The target is a peroxiredoxin from Sphingobacteriaceae.

Target sequence: MSIFANQPAPDFQTMDISGNTVQLSAFKGSKVLLSFYRHVACPFTNLRFLELQKMDKSFRDMGLVVLAVYESSPDNLRRFSLGESFYARIIANPEFDLYTLYDIELNTLKILYSMYKGAYAKAKEGHKKFKEKFEPEGHINLLGGDFLIDEAGIVKYPYYNQYLGDHLPVKNILQFVNNEPLQIAPFNC

Starting minibinder: SRIARSRNFLQDVLGLLRSLGITGDDDIRKVLDLGMETAFFEFGEFSDDPLAQLRAMYDDVFNQARQ

In silico complex, binder last:
Amino acid sequence: MSIFANQPAPDFQTMDISGNTVQLSAFKGSKVLLSFYRHVACPFTNLRFLELQKMDKSFRDMGLVVLAVYESSPDNLRRFSLGESFYARIIANPEFDLYTLYDIELNTLKILYSMYKGAYAKAKEGHKKFKEKFEPEGHINLLGGDFLIDEAGIVKYPYYNQYLGDHLPVKNILQFVNNEPLQIAPFNC
Amino acid sequence: SRIARSRNFLQDVLGLLRSLGITGDDDIRKVLDLGMETAFFEFGEFSDDPLAQLRAMYDDVFNQARQ
């Protein structure tokens, strides 16, 4: 069942790749960006990480908590060095239970349509890390989601990704953190 | 394994073809070719033996979809 705006964010407890506990409800008092990604070897996931990495100082100075969930093993996440250059809490969830909790979409048609529309050509820049061997992992048909959660633990904007490379724009994250009206396209999440 | 994950994905594509009622040979091939390209994009190239298995599975899925 999809998450709707203005509902409590479903709580969970897990470990980040540094071995520290992450309990979502423990971040009450702060705004949270909670994101669910495809596996770390996906070039679209890599491009998104680089985009958010550019915002490291800004997000940190604004007090934004960033939780990034990947359908990847801790070992693969460490091989891509995700935690060294960005303050986000990186969460390995190859078990998929957090994706189920947030009802993240698996959709073969949308993945095929993304490929049909030329998603591969757009992903070339993200392929820099594909030279290394990696263990196969994740669902091919996994999309993703981004959730803006307020200081009271309430989901203010659930964004279910609709195609490969679809992510909540940084502009909207900044609007949320700055208590500005979200100027988002009128389509459903 | 890569071949097992690719097999599962092609079964998902078969289910999609059936749910959409796609029955023309050319349309089935276009969708299956796209499914194969997606699997190669995700998992990279296969050696000769796994590739032969995957090609046999493509043919089997094609024949099931056109029934």

All structures and binding effects here are computed predictions, not measurements.

## Round 1

Q: The binder's Phe9 rests against target Thr108, Leu112 and Ile140, and its Gly35 grazes Leu112. Is the F9V/G35Y variant expected to keep, gain or lose binding?

A: It is likely to lose a great deal, and it cannot be placed reliably on the target. Valine may leave a hydrophobic gap, or tyrosine may crowd the interface.

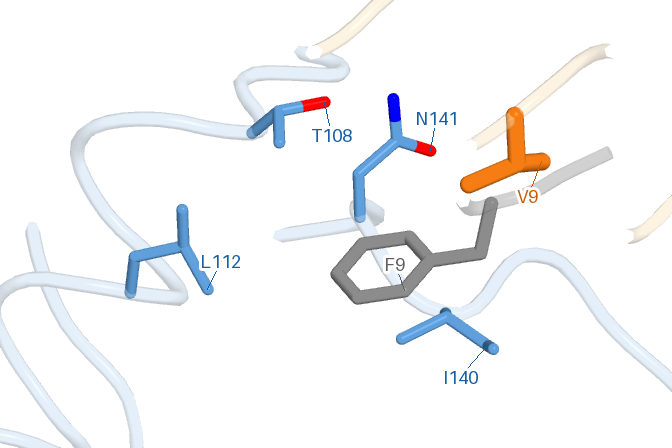
F9V on the parent's pose near target Thr108, Leu112 and Ile140, with the old side chain gray, the new one orange and target residues blue. Dashes in these pictures mark polar contacts in a single prediction; a bond that most other predictions lack is treated as absent in the text.

## Round 2

Q: Binder Val13 sits against target Leu112. Could V13S cost the binder some of its grip?

A: Yes, the predicted grip loosens, and no dependable binding position emerges. Serine's small, polar side chain is probably a poor partner for leucine.

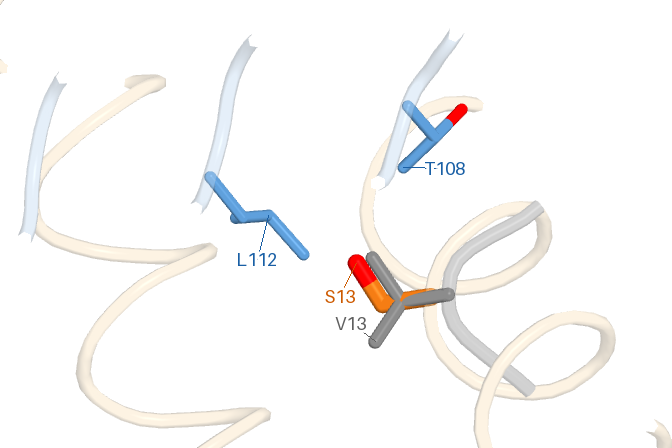
V13S beside target Thr108 and Leu112.

## Round 3

Q: Binder Arg5 meets target Pro136 and Glu137 and hydrogen-bonds to Gly138's backbone. Binder Phe41 nestles among target Pro43, Phe44, Met115, Tyr120, Ala123 and His127. Does R5M/F41M reduce binding?

A: Yes, predicted binding falls sharply, leaving the complex uncertain. Losing a hydrogen bond and an aromatic ring together may be too much for this parent sequence, but neither mutation can be blamed alone.

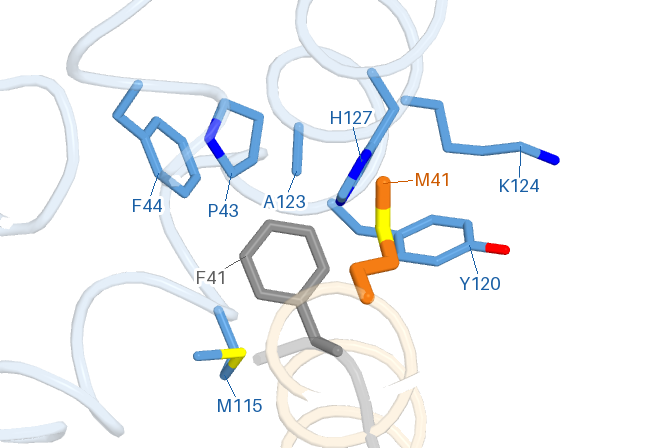
F41M among target Phe44, Met115, Tyr120 and His127.

## Round 4

Q: Binder Leu16 contacts target Thr108 and Leu109, while binder Thr38 meets target Met115. Is the L16M/T38G variant a stronger binder than the parent sequence?

A: No, it is predicted to be far weaker, with no clear placement. Glycine may destabilize the second helix, or flexible methionine may fit poorly.

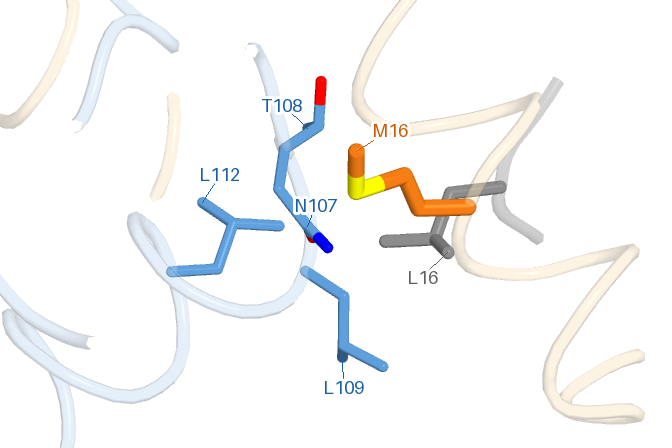
L16M on the parent's pose near target Thr108, Leu109 and Leu112.

## Round 5

Q: Binder Phe9 touches target Thr108, Leu112 and Ile140, and binder Phe43 touches target Pro136 and Ile140. Tighter or looser binding after F9V/F43A?

A: Much looser, by prediction, and the new contacts are uncertain. Removing both rings plausibly strips the hydrophobic cover from target Ile140.

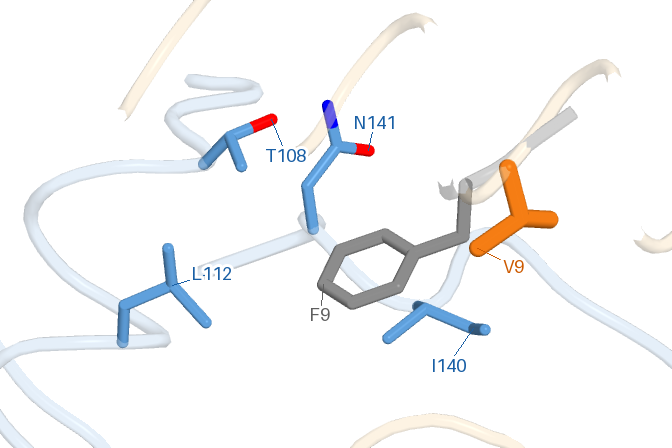
F9V on the parent's pose near target Thr108, Leu112 and Ile140.

## Round 6

Q: Binder Arg5 lies along target Pro136 and Glu137, hydrogen-bonding to Gly138. Weaker or stronger: the binder with R5I?

A: Far weaker in the prediction, with no trustworthy bound arrangement. Isoleucine cannot make that bond, and its short, branched side chain may follow the target loop poorly.

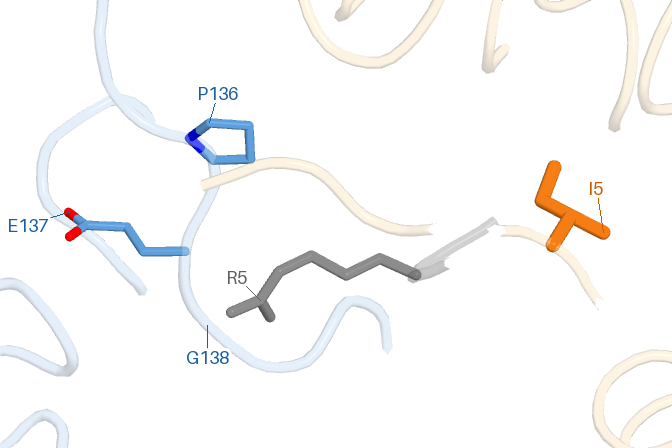
R5I on the parent's pose beside target Pro136, Glu137 and Gly138.

## Round 7

Q: Binder Leu34 leans on target Leu112, Met115 and Tyr116. Should we expect the L34Y variant to keep, gain or lose binding?

A: A large loss is likely, and no reliable contacts are available to explain it. Tyrosine's hydroxyl may be unwelcome on this hydrophobic patch. The starting design remains the parent sequence.

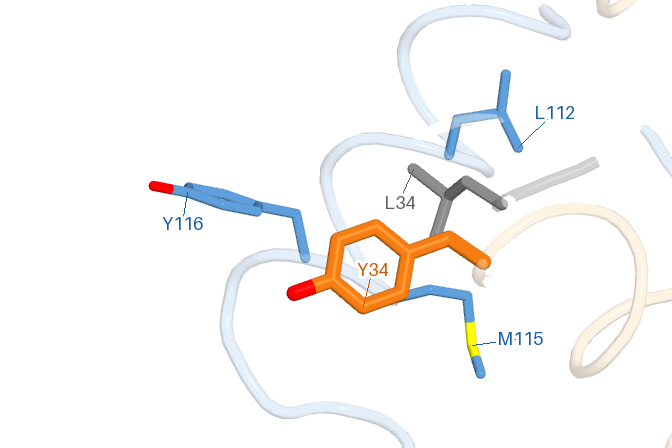
L34Y beside target Leu112, Met115 and Tyr116.

## Round 8

Q: Binder Leu16 lies against target Thr108 and Leu109. Could L16V loosen the binder's grip?

A: No, the modelled grip tightens greatly. Valine keeps both contacts and adds target Leu112, perhaps because a compact side chain lets the first helix settle closer. L16V is carried forward.

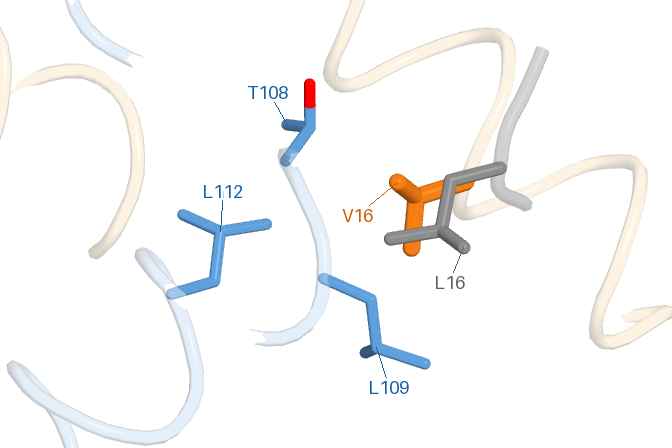
L16V beside target Thr108, Leu109 and Leu112.

## Round 9

Q: Binder Leu20 brushes target Leu109, while Pro50, in the binder's third helix, makes no lasting target contact. Does L20E/P50Q reduce binding?

A: No, predicted binding increases. Glu20 rests more fully on target Leu109, and Gln50 stays off the interface. Binder Glu45 gains a salt bridge to target Lys133, while binder Leu34 leaves target Leu112. A small repositioning may be responsible, though neither mutation is tested alone. Both join the parent sequence.

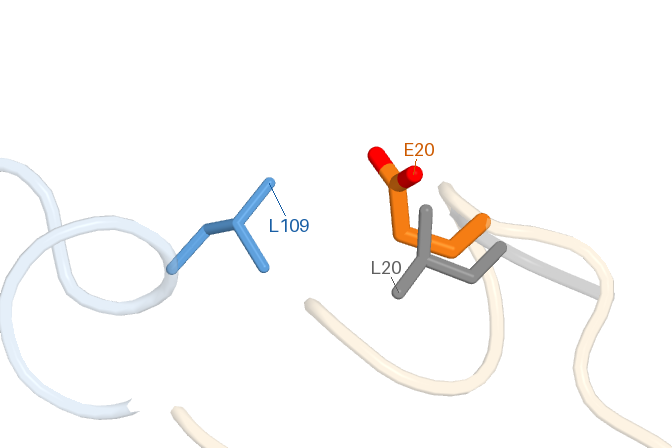
L20E beside target Leu109.

## Round 10

Q: Binder Glu20 contacts target Leu109, and binder Phe41 now meets target Pro43, Phe44, Met115, Tyr120 and Ala123. Does the E20D/F41Y variant bind more strongly than the parent sequence?

A: No, it is predicted to be weaker. Asp20 only skims target Leu109, and Tyr41 gains target His127 but loses Phe44 and Met115. Reduced hydrophobic contact at either site could explain the decline.

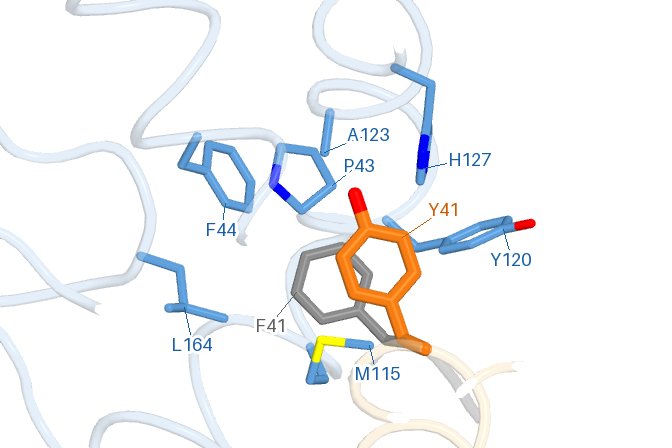
F41Y among target Phe44, Met115, Tyr120 and His127.

## Round 11

Q: Binder Phe9 now touches target Thr108 and Ile140, and binder Glu20 touches target Leu109. Tighter or looser binding after F9H/E20D?

A: Much looser, as computed. His9 retains only a faint contact with target Thr108, and Asp20 has no steady partner. Histidine is probably too polar to replace phenylalanine, and aspartate's shorter reach may contribute.

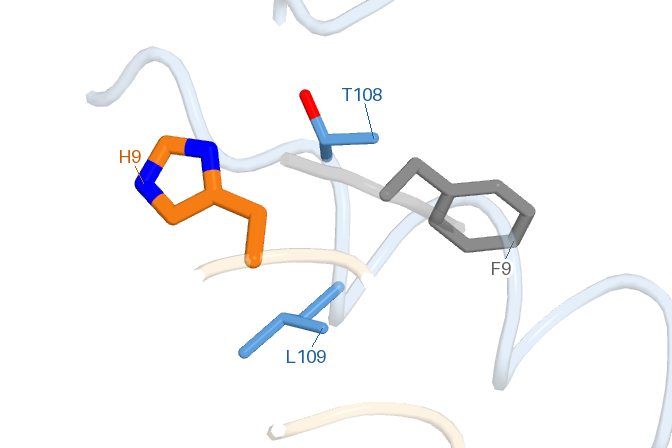
F9H near target Thr108 and Leu109, with the parent laid onto the new pose.

## Round 12

Q: Binder Ala39 has no consistent target contact, while binder Phe41 sits among target Pro43, Phe44, Met115, Tyr120 and Ala123. Weaker or stronger: the binder with A39L/F41M?

A: Stronger, by prediction. Leu39 grazes target Ile140, and Met41 trades target Pro43 and Phe44 for Leu164. Binder Arg2 gains a salt bridge to target Glu135, while binder Glu45 loses its bridge and binder Arg5 stops leaning on target Pro136.

Methionine may adapt well to this pocket, but F41M also appears in round 3's loss, so its effect may depend on the surrounding sequence. Both mutations are carried forward.

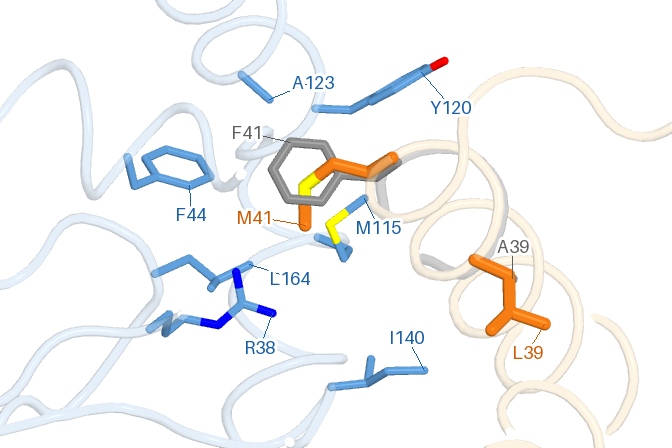
A39L/F41M near target Met115, Tyr120, Ile140 and Leu164.

## Round 13

Q: Binder Arg5 now hydrogen-bonds to the backbone of target Pro136 and Gly138 and touches Glu137. Binder Gly35 skims target Leu112. Is R5M/G35A expected to keep, gain or lose binding?

A: It is likely to keep it. Met5 lies against target Pro136, Glu137 and Ile140, and Ala35 still only skims Leu112. Binder Arg2 swaps its salt bridge for contact with target Pro136, and binder Val16 loses target Leu112. Methionine's flexible packing may offset the missing hydrogen bonds in this setting. The parent sequence stands.

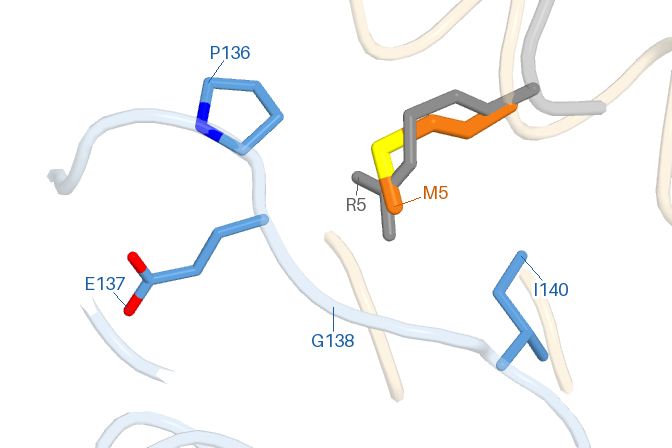
R5M beside target Pro136, Glu137, Gly138 and Ile140.

## Round 14

Q: Binder Val31 brushes target Leu112, and binder Leu34 contacts target Met115 and Tyr116. Could V31F/L34W cost the binder some grip?

A: No, the predicted grip stays about as before. Phe31 lightly touches target Leu109 and Leu112, and Trp34 adds Leu112. Binder Glu37 engages target Met115 and Tyr120, and binder Thr38 engages target Ile111. There seems to be room for large rings, but the extra contacts bring no clear gain, and neither mutation is kept.

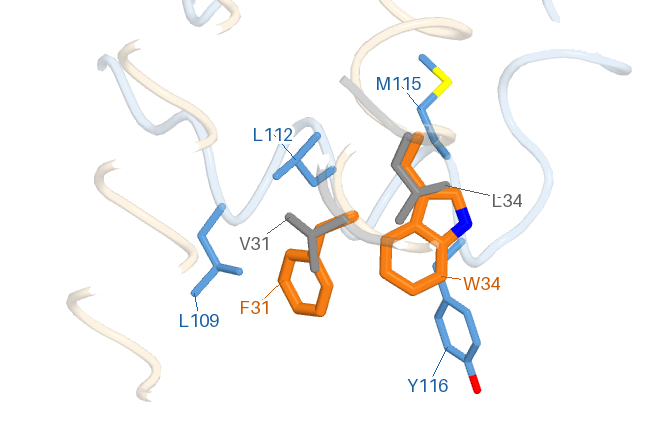
V31F/L34W near target Leu109, Leu112, Met115 and Tyr116.

## Round 15

Q: Binder Glu37 makes only glancing contact with target Met115. Does E37G reduce binding?

A: No, predicted binding holds. Gly37 keeps that faint contact, suggesting the glutamate side chain contributes little. The parent sequence is unchanged.

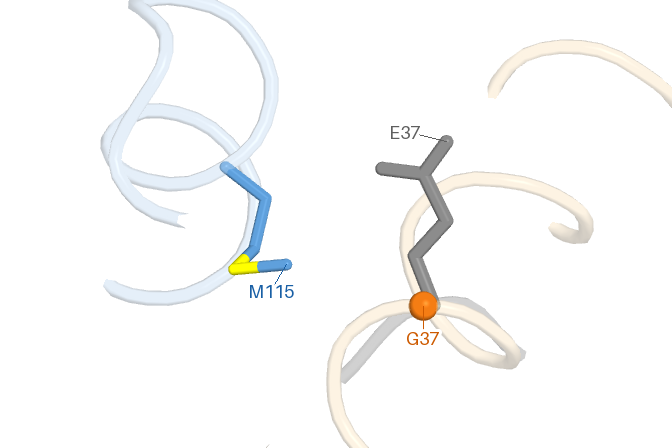
E37G beside target Met115.

## Round 16

Q: Binder Val31 grazes target Leu112, and binder Thr38 lightly touches target Ile111, Leu112, Met115 and Ile140. Is the V31W/T38K variant stronger than the parent sequence?

A: No, it is predicted to be about equivalent. Trp31 covers target Leu109 and Leu112, and Lys38 runs along target Ile111, Met115, Ile140 and Leu164. Binder Glu37 gains target Tyr120, while binder Met41 loses target Leu164. Lysine's positive charge sits near target Arg38, and repulsion may cancel the added packing. Neither mutation is kept.

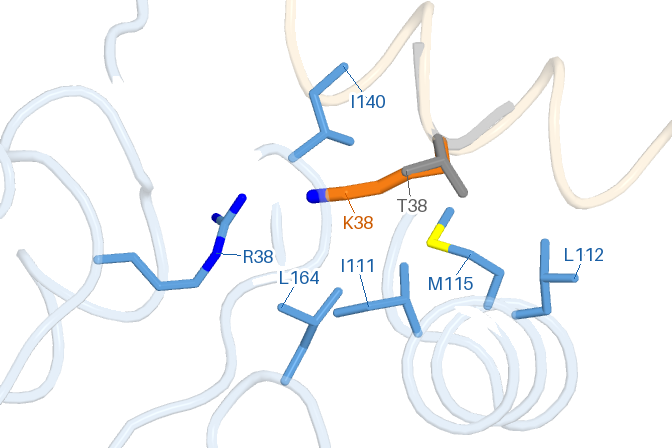
T38K among target Arg38, Ile111, Met115, Ile140 and Leu164.

## What this target wants

The best design carries L16V/L20E/A39L/F41M/P50Q and is predicted to bind far better than the start, with a confidently modelled interface.

Final sequence: SRIARSRNFLQDVLGVLRSEGITGDDDIRKVLDLGMETLFMEFGEFSDDQLAQLRAMYDDVFNQARQ

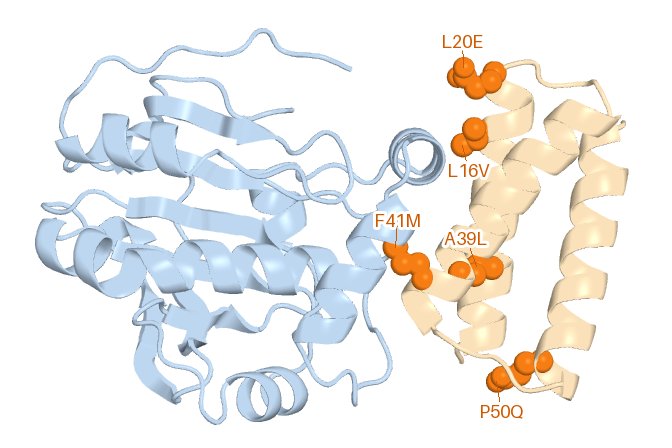
The final complex, with the target pale blue, the binder pale orange and the mutated side chains as orange spheres.

The predictions favor a hydrophobic face on the binder's first helix, set against target Thr108, Leu109 and Leu112: phenylalanine at 9 and compact valines at 13 and 16. On the second helix, they favor leucine at 34 against target Met115 and Tyr116, and methionine at 41, accompanied by leucine at 39, reaching target Met115, Tyr120, Ala123 and Leu164.

At the target's loops, the favored design pairs binder Arg2 with target Glu135 and uses binder Arg5 for backbone hydrogen bonds. Binder Glu42 bonds to target Arg38 and His39, and binder Phe43 covers target Pro136 and Ile140, though neither is tested alone.

The predictions argue against serine at binder position 13, isoleucine at 5 and tyrosine at 34. Paired mutations also caution against replacing Phe9 or shortening Glu20. Extra bulk at 31, combined with larger residues at 34 or 38, adds contacts without improving predicted binding.